# An antibody Fv against a Comamonas DUF5376 family protein

The target is a DUF5376 family protein from Comamonas.

Target sequence: MKLTFTWEKIAGGITPFCESSDQNEDGISLLACLLMDDGGRRYIETLSWIHDGLLRVDSVMRGCLSNSDWDREAWGAKIDGNEVKIYSLHNEYYCELIAVSTFRMALEAWENFIQSAPDMAVKKEISL

Starting Fv, with each chain numbered sequentially: VH: QVQLQQSGSEMARPGASVKLPCKASGDTFTDFIFHWVKQRHGHGPEWIGNIDPYDDEINYAEKFKNKVTLTVDRSSRTVYMHLSRLTSEDSAVYYCTRFYLSSGRTYWGQGTSLTVSS VL: DILMTQTPLSLPVSLGDQASISCRSSQNLLLGSEYNFLEWYLQRPGQSPKLLIYKALFRASGVPDRFSGSGSGTDFTLKISRVEAEDLGIYYCFQGLELPVTFGGGTKLEIK

The two are predicted to dock like this:
């Protein structure tokens, strides 16, 4: 799986943007949807949510929790042992599965990217 | 929960000005960009502009640039739309909204019905 | 400015019919390879618009599964598999990619 992070102009604002090489039949990555789900907040204000997600992943991986459910505004993740179910909060059957280690790497990489200075010339590719 | 409270009805005479409030409930007033939308009876909605309470950044649709002024009062958690030199064409319902294009959530006020008549 | 053109302007139906509404944008609404910045709204008389579909494909919370969105780029469709009385009103498409954000002219869904 390859993630591509860019800065895009959307509705007059410069916004961090994510695409994945791994797409469903609709051409959509639910991992990318979850990463970009800011609930209408400024993207920088979502850092606390992403950090909470990383803490939940680490708690499950260390065996402190058997599972954890972490959600944003429209998308969620059920973290369970070795895998994560990413799903729509509006339809739980619209979902995809990802390895927990891949999910953690994606969250950490996104956290680092959105803290960087916005630059529409930047294109960051991450192999997972 | 996020709620956008608007006045129900406003009346004004041609040539006057009005100030339409949009009061947001919640602890994170400065986290959201507020948009205004005009809808004349029998017509589709038109975007007027937006204001960001964090840094007071404002965008206007070109059509409304000389008609509308957007302001924010952080202490009352209220965004205001000022309409000047009113005509009968300004008679409409005015919505304040918060669009969430990435999350599928939008919040619309109930709208303020403005009537401009002599 | 991105022009949003809806067809038809009026769509008379019987209850239980399938309904289909088209929206065409003057510019590509697909950002990258995945995301169309296209929404569908229903406005009932005397009410504010209610979001039905976002990103062209996804139903908003509380929206029945008889509503579906499809399309990409410049051509989009809203379908209602079995029209119910609560579905009557005016449907608008909306683009949120570029300022000014713009709405279509509307499609009135009404009993024939």
């Amino acid at each position: 799986m390859k993630l591509t992070f860019t800065w895009e102009k959307i509705a007059g604002g410069i916004t961090p943007f994510c695409e994945s090489s791994d797409q469903n039949e609709d051409g959509i990555s639910l991992l990318a949807c979850l990463l970009m789900d800011d609930g209408g907040r400024r993207y920088i204000e979502t850092l606390s949510w992403i950090h909470d997600g990383l803490l939940r992943v680490d708690s499950v991986m260390r065996g402190c929790l058997s599972n954890s459910d972490w959600d944003r505004e429209a998308w969620g993740a059920k973290i369970d042992g070795n895998e994560v179910k990413i799903y729509s909060l509006h339809n739980e059957y619209y979902c995809e599965l990802i390895a927990v280690s891949t999910f953690r790497m994606a969250l950490e990489a996104w956290e680092n990217f959105i803290q960087s200075a916005p630059d529409m010339a930047v294109k960051k590719e991450i192999s997972l | 929960q996020v709620q956008l409270q608007q006045s129900g009805s406003e009346m004004a005479r041609p040539g006057a000005s009005v100030k339409l409030p949009c009061k947001a409930s919640g602890d994170t007033f400065t986290d959201f960009i507020f948009h205004w939308v005009k809808q004349r009876h029998g017509h589709g909605p038109e975007w007027i502009g937006n204001i960001d309470p964090y840094d007071d950044e404002i965008n206007y649709a070109e059509k409304f640039k000389n008609k509308v002024t957007l302001t924010v009062d952080r202490s009352s958690r209220t965004v205001y739309m000022h309409l000047s030199r009113l005509t009968s064409e300004d008679s409409a319902v005015y919505y304040c909204t918060r669009f969430y294009l990435s999350s599928g959530r939008t919040y619309w006020g109930q709208g303020t019905s403005l009537t401009v008549s002599s | 400015d991105i022009l949003m053109t809806q067809t038809p302007l009026s769509l008379p139906v019987s209850l239980g019919d399938q309904a289909s509404i088209s929206c065409r944008s003057s510019q590509n609404l697909l950002l990258g390879s995945e995301y169309n910045f296209l929404e569908w709204y229903l406005q009932r008389p005397g009410q504010s618009p209610k979001l039905l579909i976002y990103k062209a494909l996804f139903r908003a919370s509380g929206v029945p599964d008889r509503f579906s969105g499809s399309g990409s780029g410049t051509d989009f469709t809203l379908k209602i598999s079995r029209v119910e009385a609560e579905d009557l009103g005016i449907y608008y498409c909306f683009q949120g990619l570029e300022l000014p954000v713009t709405f279509g002219g509307g499609t009135k869904l009404e009993i024939k």

All structures and binding effects here are computed, and however believable, none has been measured.

## Light-chain CDR-L1

The first trial mutates light-chain glutamate 34 to glutamine, which is predicted to stabilize the complex. Glu34 sits close to target Glu19, placing two negative charges together, while hydrogen bonding to the backbone of target Ser20 and Ser29. Gln34 keeps the Ser20 bond and its contact with target Gln23, and now rests against Glu19 with a backbone hydrogen bond to it. Its own bond to Ser29 goes, as does one from light-chain Ser33 to Gln23.

The likely benefit is that an amide offers similar size and hydrogen bonding without the repulsion. This design becomes the running best.

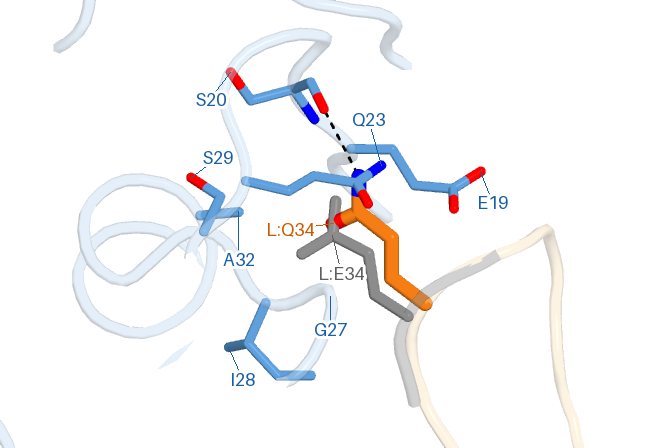
Light-chain glutamate 34 to glutamine near target Glu19, Ser20, Gln23 and Ser29, with the old side chain gray, the new one orange and target residues blue. Here and below, any dashes link polar atoms that lie close in one sampled model; some don't hold up in repeat predictions, and the text doesn't count them.

Changing light-chain phenylalanine 37 to tyrosine leaves the score about level. Phe37 lies against target Ile10 and Phe17, whereas Tyr37 touches only Ile10. The added hydroxyl finds no partner on this nonpolar patch, and Phe37 stays.

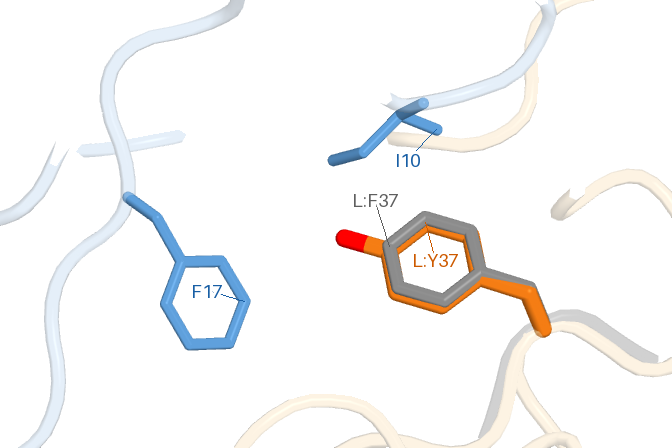
Light-chain phenylalanine 37 to tyrosine, beside target Ile10 and Phe17.

## Heavy-chain CDR-H1 and CDR-H3

With heavy-chain threonine 30 mutated to tryptophan, predicted stability is essentially unchanged. Thr30 only grazes target Arg42, and Trp30 makes a backbone hydrogen bond to it. The large ring gains no packing of its own, and the mutation is not kept.

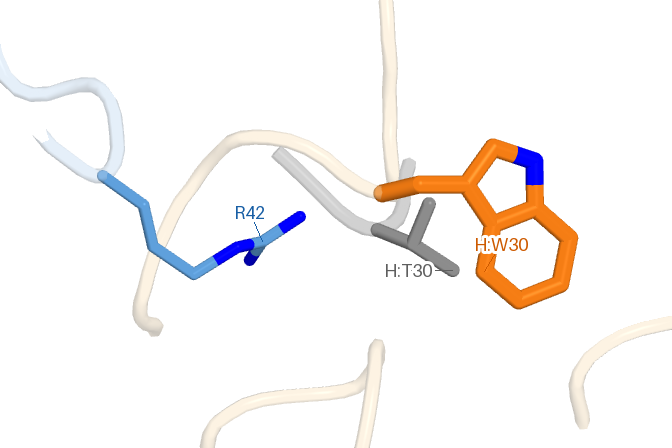
Heavy-chain threonine 30 to tryptophan, next to target Arg42.

Heavy-chain arginine 105 to serine is neither superior nor inferior by the score. Arg105 forms a salt bridge with target Glu73, and Ser105 maintains the contact through a hydrogen bond. Elsewhere, heavy-chain Asp52 loses its salt bridge to target Arg42, and heavy-chain Asp31 comes against target Glu45. A neutral polar partner appears sufficient for Glu73, but the running best retains arginine.

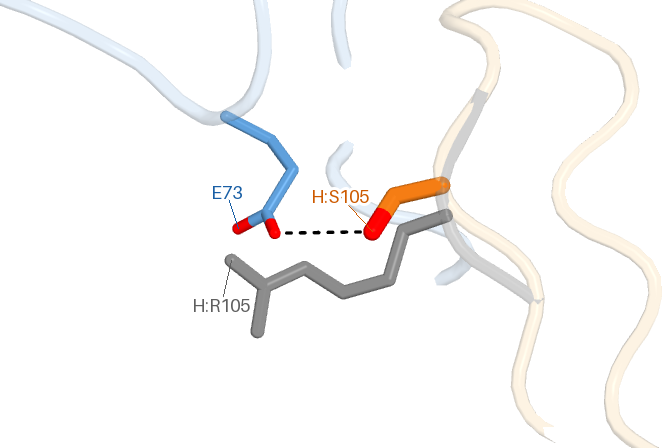
Heavy-chain arginine 105 to serine, facing target Glu73.

The next trial, heavy-chain phenylalanine 32 to tyrosine, has no appreciable predicted effect. Both rings lie over target Gly40 and Arg41, and the hydroxyl adds no hydrogen bond to the target. Phe32 remains.

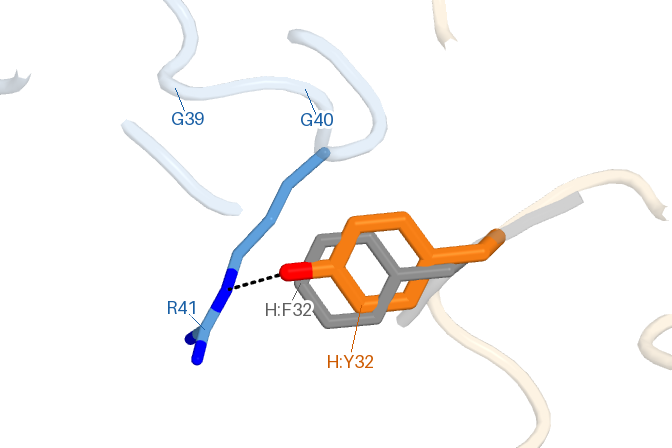
Heavy-chain phenylalanine 32 to tyrosine, with target Gly39, Gly40 and Arg41.

## The light-chain loops

Mutating light-chain leucine 99 to aspartate, in CDR-L3, is predicted to destabilize the complex. Leu99 covers Ala11 and Gly12 in a target loop, while Asp99 reaches only Ala11. Two other contacts disappear: light-chain Leu31 with target Ile10, and light-chain Phe58 with target Tyr94. Aspartate probably pays to shed water at a spot that offers no compensating charge. The mutation is dropped.

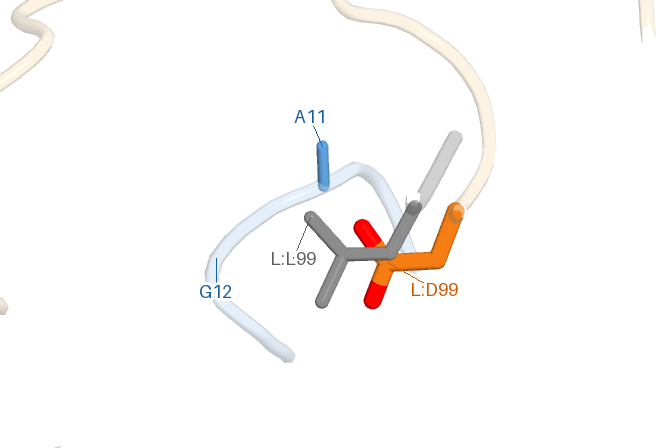
Light-chain leucine 99 to aspartate, by target Ala11 and Gly12.

In CDR-L2, light-chain leucine 57 to phenylalanine scores about the same as the running best. Leu57 touches target Ile28, and the larger ring meets target Asp26 and Tyr94 instead.

Light-chain Gln34 trades contacts too, giving up its packing with target Glu19 and Gln23 and its bond to Ser20 in return for Ile28 and the Ser29 backbone. Light-chain Ser33 regains its bond to Gln23. These exchanges seem to cancel, and Leu57 stays.

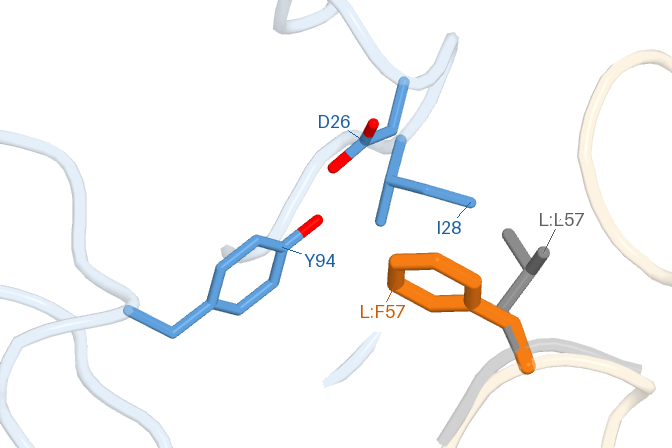
Light-chain leucine 57 to phenylalanine, among target Asp26, Ile28 and Tyr94.

Light-chain tyrosine 35 to phenylalanine, in CDR-L1, is superior by the score. In the running best, Tyr35 sits among target Phe17, Ile28, Cys33 and Met36 and hydrogen bonds to the backbone of target Ser29. Phe35 keeps all four nonpolar neighbors and adds target Ala32, while light-chain Gln34 picks up a bond to the Ser29 backbone.

A plain ring probably suits this hydrophobic pocket better, especially when a neighbor can satisfy the backbone that the hydroxyl leaves behind. Phe35 joins Gln34 in the running best.

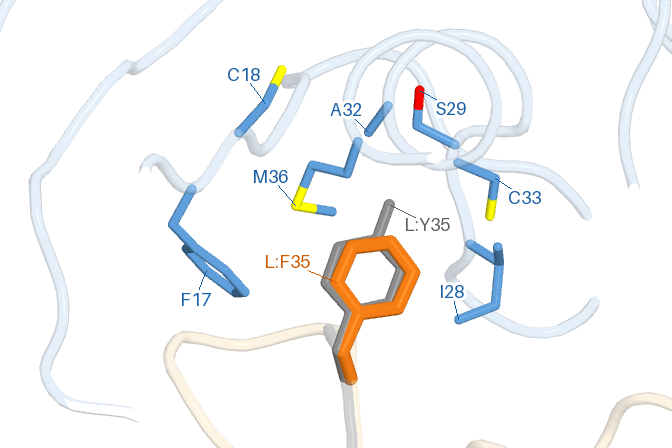
Light-chain tyrosine 35 to phenylalanine, surrounded by target Phe17, Ile28, Ser29, Ala32, Cys33 and Met36.

## CDR-H3 and CDR-L1

Replacing heavy-chain tyrosine 100 with arginine makes little difference to predicted stability. Tyr100 lies across target Gly39 and Gly40, and Arg100 touches Gly40 alone. Although target Asp38 is nearby, no salt bridge forms. The running best is unchanged.

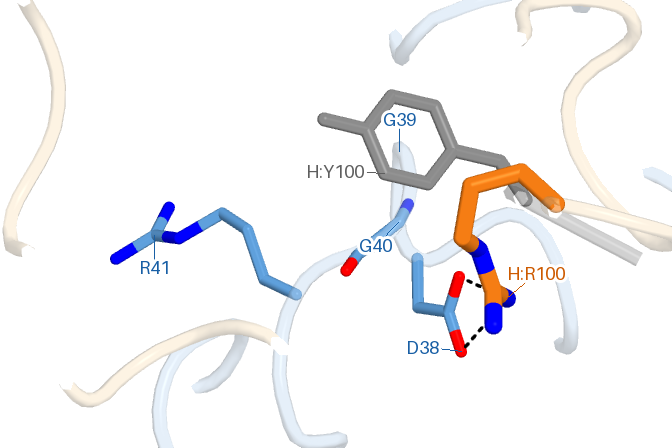
Heavy-chain tyrosine 100 to arginine, along target Asp38, Gly39, Gly40 and Arg41.

Light-chain leucine 31 to aspartate is predicted to destabilize the complex severely. Leu31 nestles against Glu8, Ile10 and Phe17 on the target's strands. Asp31 holds on to Phe17 only and brings a negative charge close to Glu8. Light-chain Ser33 and Gln34 also lose their hydrogen bonds to target Glu19.

Lost hydrophobic contact and added repulsion plausibly combine to unsettle this stretch of CDR-L1. Leu31 is retained.

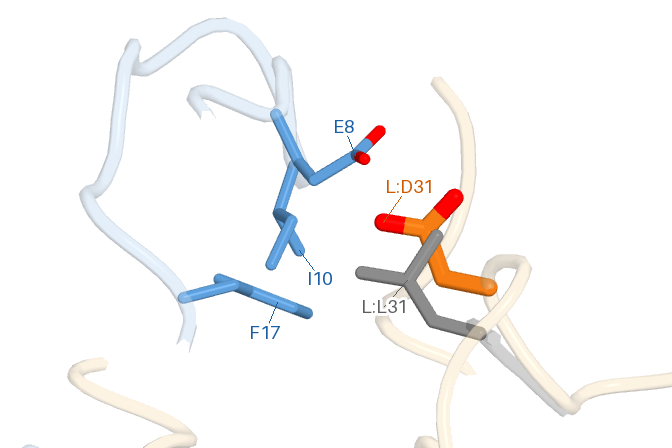
Light-chain leucine 31 to aspartate, against target Glu8, Ile10 and Phe17.

## The heavy chain along the target's Asp37–Arg41 loop

The score hardly moves when heavy-chain serine 102 is mutated to glycine. Ser102 hydrogen bonds to target Asp38, whereas Gly102 has no lasting contact with the target. Heavy-chain Leu101 gains a contact with target Ala11, which may offset the loss. Serine stays.

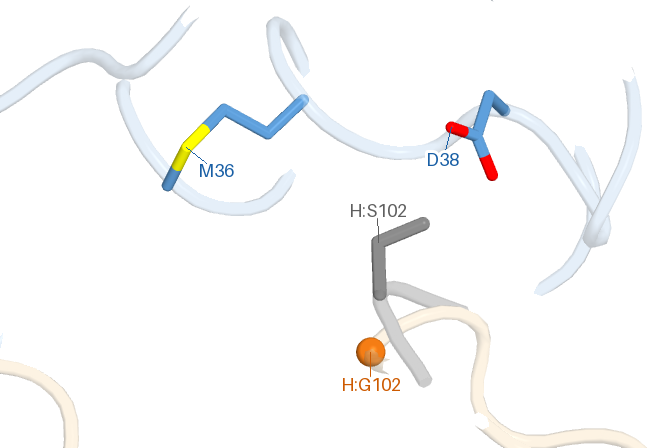
Heavy-chain serine 102 to glycine, near target Met36 and Asp38.

Heavy-chain phenylalanine 32 to tyrosine is tried again, now with light-chain Phe35 present, and is again neutral by the score. Either ring rests on target Gly40 and Arg41, though this time light-chain Phe58 loses touch with target Tyr94. The mutation is not carried forward.

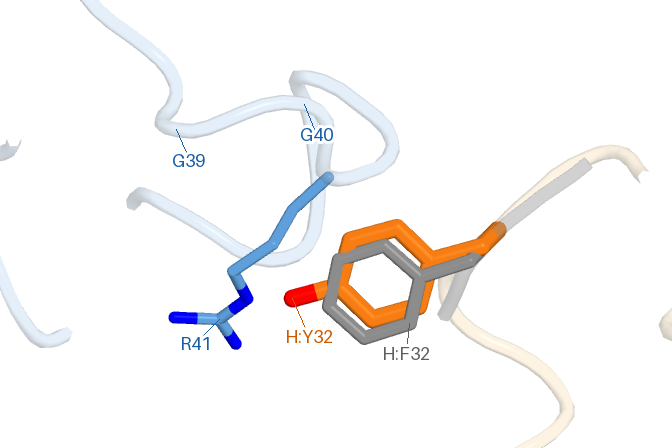
Heavy-chain phenylalanine 32 to tyrosine, alongside target Gly39, Gly40 and Arg41.

Mutating heavy-chain tyrosine 100 to aspartate is predicted to stabilize the complex. Asp100 preserves the tyrosine's contacts with target Gly39 and Gly40 and adds a hydrogen bond to the Gly40 backbone. Heavy-chain Ser102 gains a bond to the backbone of target Asp38, and heavy-chain Ser103 exchanges its contact with Gly39 for a bond to target Asp37.

Asp100 does sit near the like charge of Asp38, but the new bonds apparently outweigh that cost. Glycines leave the backbone exposed, and a short acceptor may engage it in a way that neither tyrosine nor arginine does. Asp100 enters the running best.

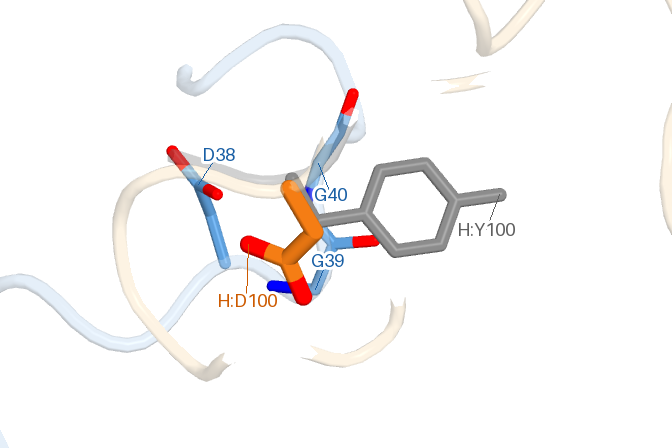
Heavy-chain tyrosine 100 to aspartate, beside target Asp38, Gly39 and Gly40.

Heavy-chain serine 102 to leucine leaves predicted stability much as it is. Ser102 now bonds to both the side chain and the backbone of target Asp38, while Leu102 merely brushes target Thr15, Met36 and Asp38. Heavy-chain Ser103 settles against target Asp37. Since glycine is also tolerated, the serine's own bonds seem dispensable, though it stays in the design.

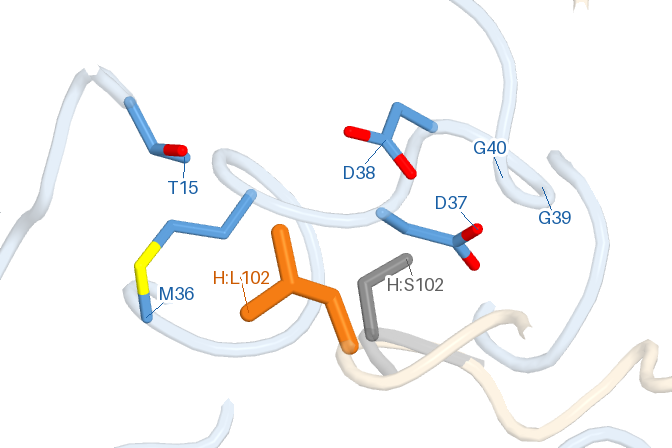
Heavy-chain serine 102 to leucine, near target Thr15, Met36, Asp37 and Asp38.

Heavy-chain serine 103 to lysine is inferior by the score. Ser103 hydrogen bonds to target Asp37, but Lys103 lies against target Gly39 and forms no salt bridge with the acidic loop. Heavy-chain Asp100 loses its Gly39 contact and its Gly40 bond, and heavy-chain Ser102 loses its bond to the Asp38 backbone.

The long side chain seems to disturb the loop's close fit, and a salt bridge gained between heavy-chain Asp31 and target Arg41 does not make up for it. Ser103 is kept.

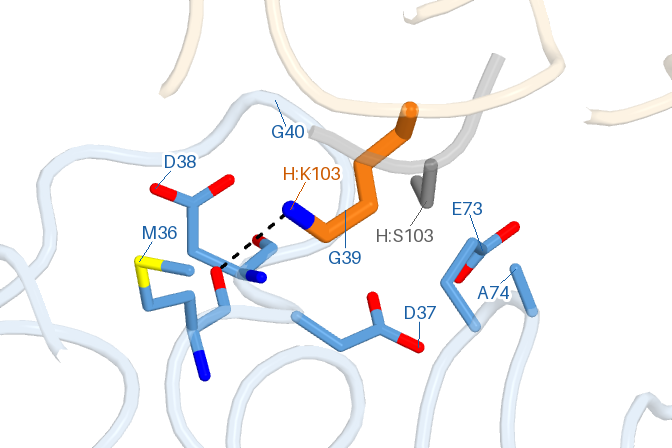
Heavy-chain serine 103 to lysine, with target Asp37, Asp38, Gly39 and Gly40.

## The resulting interface

The best design overall carries light-chain Gln34 and Phe35 and heavy-chain Asp100. It is far superior to the start by the score, and its interface is predicted with confidence.

Final sequence: VH: QVQLQQSGSEMARPGASVKLPCKASGDTFTDFIFHWVKQRHGHGPEWIGNIDPYDDEINYAEKFKNKVTLTVDRSSRTVYMHLSRLTSEDSAVYYCTRFDLSSGRTYWGQGTSLTVSS VL: DILMTQTPLSLPVSLGDQASISCRSSQNLLLGSQFNFLEWYLQRPGQSPKLLIYKALFRASGVPDRFSGSGSGTDFTLKISRVEAEDLGIYYCFQGLELPVTFGGGTKLEIK

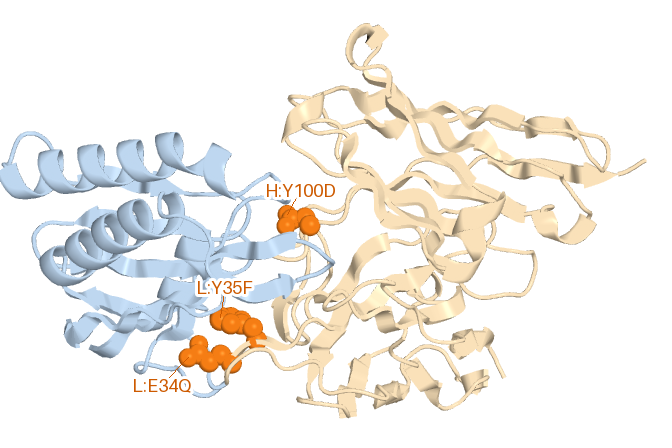
The whole final complex, with the target pale blue, the binder pale orange and the side chains that differ from the start as orange spheres.

## What this target wants from a binder

The predictions favor a hydrophobic light-chain core: leucine at 31 against target Ile10 and Phe17, phenylalanine at 35 in the pocket lined by target Phe17, Ile28, Ala32, Cys33 and Met36, and leucine at 99 over target Ala11 and Gly12. Beside target Glu19, light-chain position 34 does better with a neutral amide than with an acid.

On the heavy chain, they favor short polar side chains along the target's Asp37–Gly40 loop, with aspartate at 100 to engage the backbone and serine at 103 to meet Asp37. Heavy-chain positions 30, 32, 102 and 105 and light-chain positions 37 and 57 tolerate the alternatives tried, without predicted gain.

The choices to avoid are acidic residues at light-chain 31, 34 and 99, and lysine at heavy-chain 103. Nearby charge alone is a poor guide on the target's acidic loop, where the models favor an aspartate that hydrogen bonds to the backbone over basic residues that find no salt bridge.